# Antibody swaps against a DUF1232 domain-containing protein

The target is a DUF1232 domain-containing protein from Methanobacteriaceae.

Target sequence: MEVDFKDYYDTLVNNLNCFEGEYDSFIDYGPSLYKLLCDCLNSKQLSSGLRLNISAAIAYYVVPMDIIPEQVFGPYGYIDDIYISVYVLRKVVNQYGYDFLQDLWTDDESIEDVLNTCFEESVKILQDQVDDILSYVGLID

Starting antibody Fv, numbered sequentially along each chain: VH: QVQLVQSGAEVKKPGSSVKVSCKASGGTFSKYDYHWVRQAPGQGLEWIGRIRLRRGKINYNQKFKGRATITADKSTSTAYMELSSLRSEDTAVYYCARTKSWGSLNLAYWGQGTLVTVSS VL: QIQLTQSPSSLSASVGDRVTITCSASSSVFFLYWYQQKPGKAPKAWIYYTRYLESGVPSRFSGSGSGTDYTLTISSLQPEDFATYYCQQVGSYPLTFGGGTKVEIK

Backbone model:
Amino acid sequence: MEVDFKDYYDTLVNNLNCFEGEYDSFIDYGPSLYKLLCDCLNSKQLSSGLRLNISAAIAYYVVPMDIIPEQVFGPYGYIDDIYISVYVLRKVVNQYGYDFLQDLWTDDESIEDVLNTCFEESVKILQDQVDDILSYVGLID
Amino acid sequence: QVQLVQSGAEVKKPGSSVKVSCKASGGTFSKYDYHWVRQAPGQGLEWIGRIRLRRGKINYNQKFKGRATITADKSTSTAYMELSSLRSEDTAVYYCARTKSWGSLNLAYWGQGTLVTVSS
Amino acid sequence: QIQLTQSPSSLSASVGDRVTITCSASSSVFFLYWYQQKPGKAPKAWIYYTRYLESGVPSRFSGSGSGTDYTLTISSLQPEDFATYYCQQVGSYPLTFGGGTKVEIK
């Protein structure tokens, strides 16, 4: 099966729009963060180490490699995707600054505010699972 | 300091409408979700609906769809809930509530409540 | 719609007692929320995401559960804890609350 990264963005958005329940509003950035990761990966500026980390974050979004199985309800399955995305994007910021991401970011909000909020909210939920998640995707040993 | 101030108590006749206001202060009004929840005397809590201002999306409890209208005025930082075709069983305290942060779902800030009494 | 059944509907307890309130959902939910309400006041957010205490909530409160079965526990009841407690689910429209559990002085 071949999947265009841009076409998968629309799938992620549609999954949010079709959900018949409430979810934390930071989860709305799940698709936008996926798009940002893809846009970063298409940039020729990034080091090979960051490109590998970005690829791991993108791969985690793609079904059927879901670590949290049928107990995850729709958009709540984006929480760990969002955490992984922010973890990787903060590494990009550390090397290239916020302006690099802001130039790629298409929403109205500051990418710095989005990353900070998504980090805070996802960590509140994931807490003791964050190291397990990062280890599973190969971002820490 | 986050504060939600609701309009005053109302006495209404059956078949009429009521519009309850909820003026928010503390934070950027347009970033948050505003819920409406009612409580009949001596009864539990019942969700009416929610407006998610950041996305401009409104969801209603199906029980109230067709009778409830949730709106907001960003220029006055005020959310509204209008309930039409009032019946005696609509007698309740009506609360507005806001999420704790723009990225969260827990309803940390509540208005003082608006008693709506429907009597003939 | 997901129905939340709280048990008991009321209880009487003494200061210092361990109190457990249950909330049973008609189908699985991912997270459960708890609210405390005192007479004449708006509800207060108390426990979010099943187990995390809101700011200012005493550590004698705890929440647990998964799937359909959830609990709120008070390890040593204090005078300020006499209130009605409501559980809430948000994962399926309409959002629903449990019927409440009133905790009274014995």

All structures and binding effects here are computed predictions, presumably reasonable guesses but never measurements.

## Light-chain Y to Q at position 52 and V to H at position 90

In the starting design, our initial reference, light-chain Y52 rests against target Q127. Light-chain V90 touches target E22, and their backbones share a hydrogen bond.

Taken together, these swaps are predicted to help binding, and the candidate becomes the reference. H90 keeps the valine's contacts, while Q52 adds hydrogen bonds to target Q127 and the backbone of target K124. Those bonds may explain the gain, but neither swap is tested alone.

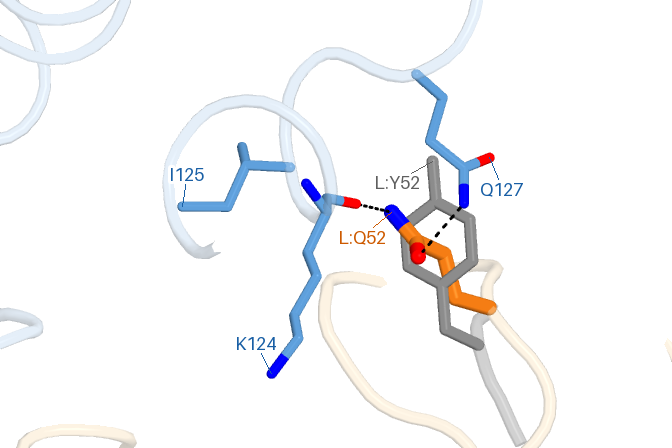
Light-chain Y to Q at position 52 beside target K124, I125 and Q127, with the old side chain gray, the new one orange and target residues blue. Throughout, dashed lines are the polar contacts of just the one model drawn; some don't hold up in repeat predictions, and the text doesn't count them.

## Heavy-chain S to N at position 104

Heavy-chain S104, in CDR-H3, only grazes target D24.

Under this swap, predicted affinity moves downward, so the reference stands. N104 reaches target E121 and hydrogen-bonds to it, but heavy-chain G103 loses its backbone bond to target S25, and light-chain Q52 lets go of target Q127. Other contacts form too, so the cause is unclear. Perhaps this version of the loop accommodates asparagine poorly.

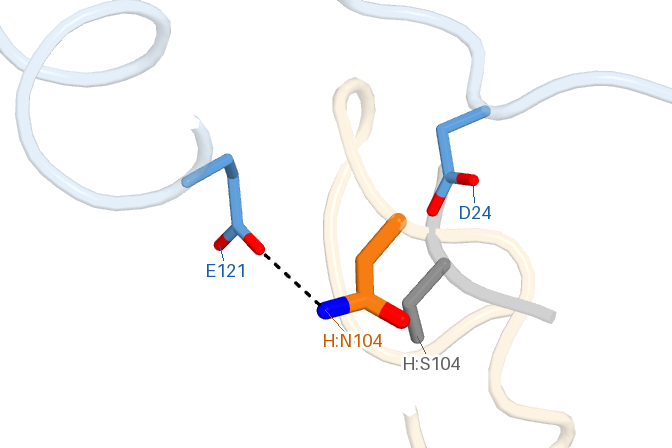
Heavy-chain S to N at position 104, with target D24 and E121.

## Heavy-chain G to A at position 103 and S to N at 104, light-chain F to L at 31

The same asparagine swap now has company. Heavy-chain G103 bonds backbone to backbone with target S25, and light-chain F31 lies against target Y76 and I125.

Where these swaps are made together, modelled affinity climbs, and all three carry forward. A103 makes backbone bonds with target S25 and F26 and nestles against F26. N104 again bonds to target E121, and L31 keeps the phenylalanine's partners. Alanine is less flexible than glycine and may steady the loop enough for asparagine to fit, though L31 could also contribute.

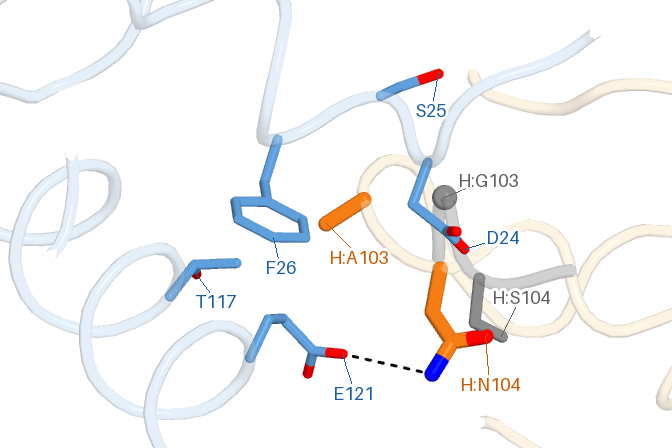
Heavy-chain G to A at position 103 and S to N at position 104, with target D24, S25, F26, T117 and E121.

## Heavy-chain A to K at position 103, light-chain Y to S at position 33

Heavy-chain A103 sits against target F26, while light-chain Y33 hydrogen-bonds to target D24.

With these swaps, the computed interaction is badly undermined, and neither is kept. K103 retains the backbone bonds but trades packing against F26 for target T117 and E121. S33, probably too short to reach, has no stable target contact. Either loss could matter.

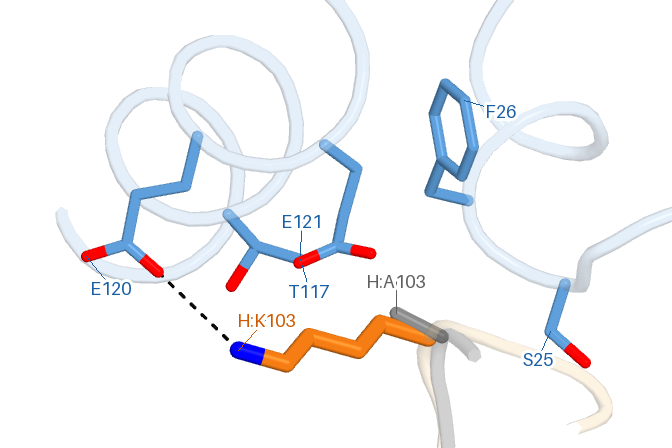
Heavy-chain A to K at position 103, with target S25, F26, T117, E120 and E121.

## Light-chain S to W at position 28 and Y to N at position 49

Light-chain S28 touches target F73. Light-chain Y49, in CDR-L2, lies among target D24, E121, K124 and I125 and hydrogen-bonds to E121.

Predicted engagement of the target wanes sharply, and the reference stays. W28 finds no partner beyond F73, and N49 merely brushes target D24 and I125. Losing the tyrosine's broad ring seems the likelier cause, although the bulky tryptophan may share the blame.

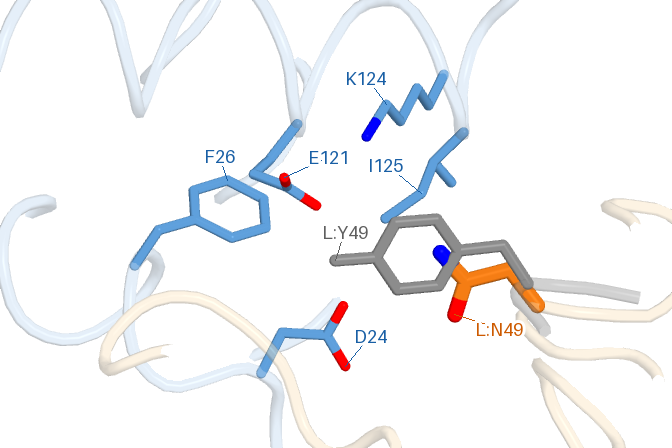
Light-chain Y to N at position 49, with target D24, F26, E121, K124 and I125.

## Light-chain F to L at position 30 and Q to Y at position 52

Light-chain F30, in CDR-L1, covers a hydrophobic patch of target I68, F73, Y76, I79 and I125. Light-chain Q52 leans on target K124 and bonds to its backbone.

This pair leaves predicted binding about unchanged and is not adopted. L30 loses target I79 and I125, while Y52 keeps the K124 contacts and adds a hydrogen bond to target Q127. This candidate alone cannot tell us whether one offsets the other.

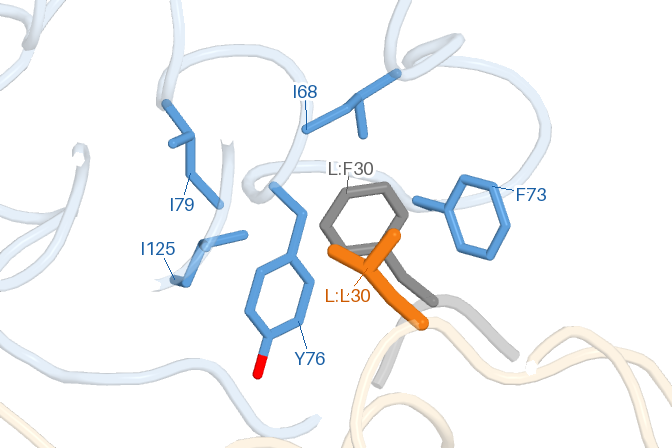
Light-chain F to L at position 30, with target I68, F73, Y76, I79 and I125.

## Heavy-chain R to Y at position 54, light-chain Q to D at position 52

Let's talk about replacing heavy-chain R54, which forms a salt bridge with target D28, along with light-chain Q52, the partner of target K124.

The combination is expected to hurt binding, so the reference holds. Y54 only skims target S25 and D28, and D52 bonds to target Q127 instead of K124. Removing a positive charge beside an acidic residue plausibly costs something, as may shortening the side chain at 52.

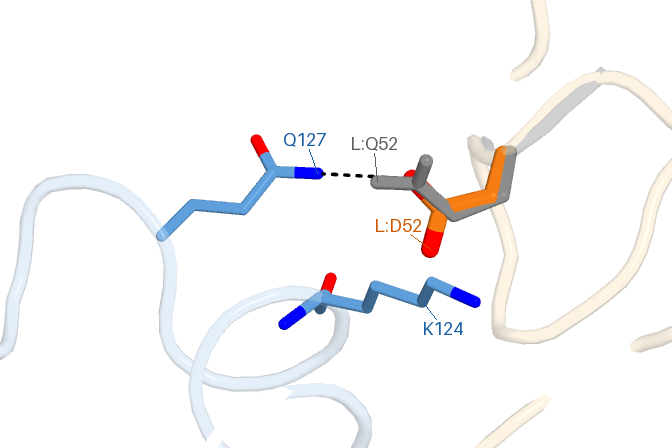
Light-chain Q to D at position 52, with target K124 and Q127.

## Light-chain F to L at position 30

Here light-chain F30, the ring spanning the target's hydrophobic patch, is the only residue swapped.

Computed affinity moves downward under this swap, and F30 stays. Leucine still meets target I68, F73 and Y76 but again misses I79 and I125. The patch appears to reward reach as well as hydrophobicity.

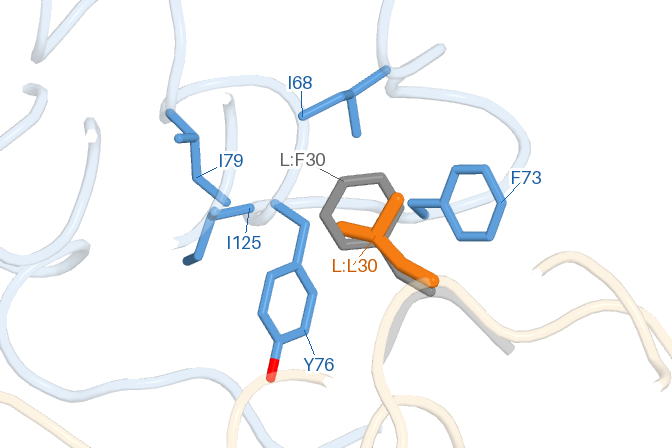
Light-chain F to L at position 30, beside target I68, F73, Y76, I79 and I125.

## Heavy-chain N to K at position 59 and W to I at 102, light-chain F to L at 30

Heavy-chain N59 hardly reaches target E22, whereas heavy-chain W102 presses against target F26, Y29 and T117. Light-chain F30 covers its usual patch.

Where all three are swapped, predicted affinity slips, and the candidate is dropped. K59 gains a salt bridge to target E20, but I102 keeps only the backbone bond to target S25, and L30 again covers less. The new charge pair apparently cannot repay the lost aromatic packing.

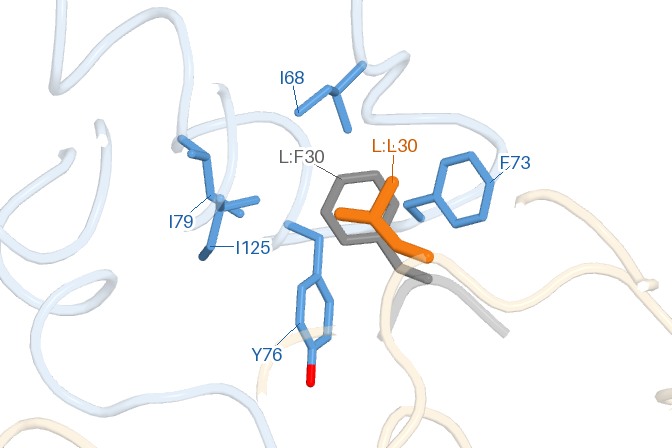
Light-chain F to L at position 30, shown among target I68, F73, Y76, I79 and I125.

## Light-chain Y to L at position 93

Light-chain Y93, in CDR-L3, lies along the target loop of E20, G21 and E22. It hydrogen-bonds to E22 and, backbone to backbone, to E20.

This candidate's modelled engagement wanes, so Y93 is retained. Leucine touches the same residues but makes neither bond, suggesting that this polar loop needs more than a greasy surface.

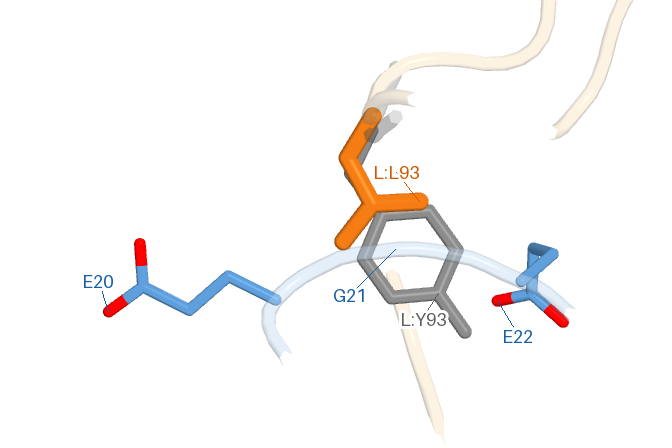
Light-chain Y to L at position 93, with target E20, G21 and E22.

## Light-chain L to I at position 95

Light-chain L95, also in CDR-L3, rests against target E22.

Due to this swap, the predicted interaction is reinforced, and the candidate becomes the reference. I95 touches the same glutamate, so the contacts don't explain the gain. Branching closer to the backbone might simply fit better.

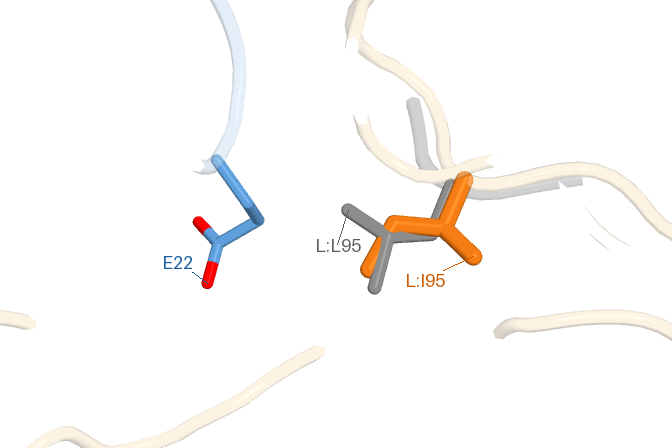
Light-chain L to I at position 95, with target E22.

## Light-chain Y to V at position 33, Y to E at 49 and Y to A at 93

All three light-chain tyrosines make hydrogen bonds to acidic residues: Y33 to target D24, Y49 to target E121 and Y93 to target E22.

Replacing them greatly weakens computed binding, and the reference is unchanged. V33 loses steady contact, A93 scarcely meets target E20 and G21, and E49 puts a negative charge near target D24 and E121. Repulsion probably compounds the lost bonds and packing, though the shares cannot be separated.

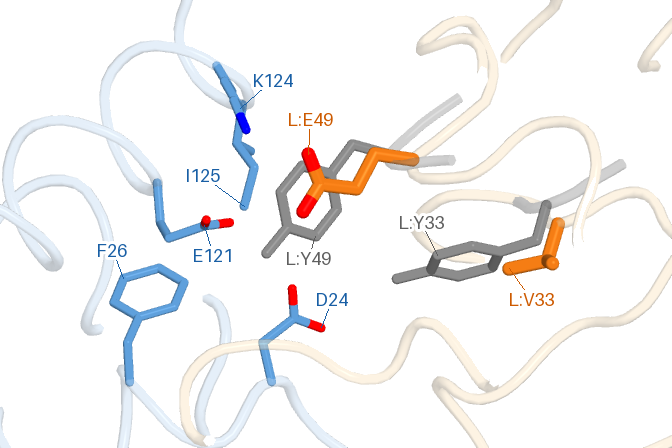
Light-chain Y to E at position 49 and Y to V at position 33, with target D24, F26, E121, K124 and I125.

## Heavy-chain A to S at position 103, light-chain Y to L at position 93

Consider heavy-chain A103, which holds target S25 and F26, together with light-chain Y93 on the target's E20 to E22 loop.

Swapping both is predicted to hurt binding severely, so neither carries forward. S103 keeps a bond to target S25 but leaves F26 for target E121, and L93 again lacks the tyrosine's bonds. The leucine alone costs less on the previous reference, which suggests that serine adds damage.

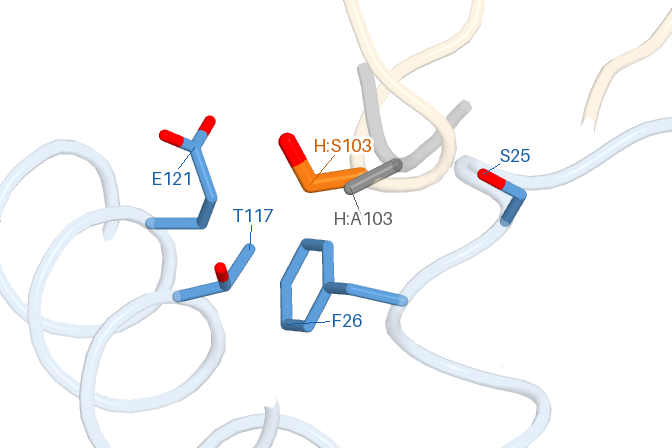
Heavy-chain A to S at position 103, with target S25, F26, T117 and E121.

## Light-chain Q to Y at position 52

Light-chain Q52, which touches target K124 and bonds to its backbone, returns to the starting tyrosine.

Under this swap, expected affinity moves downward, and Q52 stays. Y52 keeps those contacts and adds a bond to target Q127, so its own contacts don't explain the drop, though light-chain L31 loses target Y76. Nor is it clear why this swap and light-chain L30 each fare worse alone yet come out about even together on the previous reference.

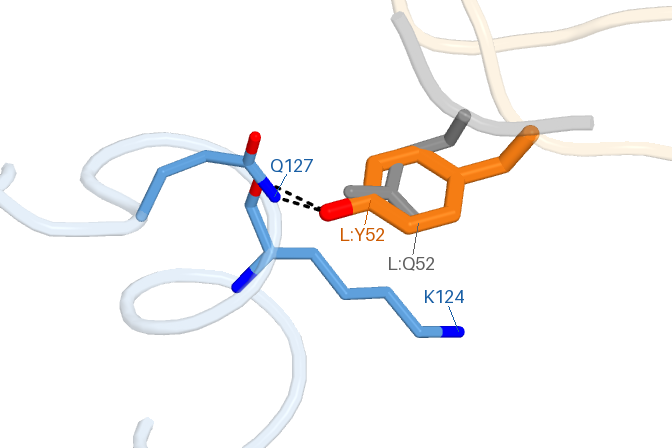
Light-chain Q to Y at position 52, with target K124 and Q127.

## What this target wants from a binder

The best design carries heavy-chain A103 and N104 with light-chain L31, Q52, H90 and I95. It is predicted to bind far better than the start, with a confidently modelled interface.

Final sequence: VH: QVQLVQSGAEVKKPGSSVKVSCKASGGTFSKYDYHWVRQAPGQGLEWIGRIRLRRGKINYNQKFKGRATITADKSTSTAYMELSSLRSEDTAVYYCARTKSWANLNLAYWGQGTLVTVSS VL: QIQLTQSPSSLSASVGDRVTITCSASSSVFLLYWYQQKPGKAPKAWIYYTRQLESGVPSRFSGSGSGTDYTLTISSLQPEDFATYYCQQHGSYPITFGGGTKVEIK

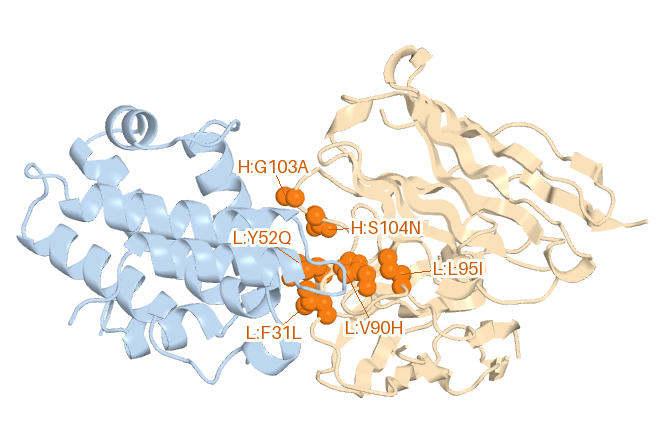
The whole final complex, with the target pale blue, the binder pale orange and side chains that differ from the start as orange spheres.

The predictions favor aromatic side chains at the main packing sites: light-chain F30 on the hydrophobic patch and Y93 on the acidic loop. Combined swaps suggest the same for light-chain Y33 and Y49 and heavy-chain W102. Facing target E22 and D28, the model places heavy-chain R50, R52 and R55 in salt bridges, although none is varied here.

Elsewhere, the predictions favor a small alanine at heavy-chain 103 against target F26, glutamine at light-chain 52 beside target K124, and isoleucine at light-chain 95. Heavy-chain N104 is favored only alongside heavy-chain A103 and light-chain L31. They argue against shrinking the key aromatics, putting polar or long side chains at heavy-chain 103, and bringing negative charge near target D24 and E121.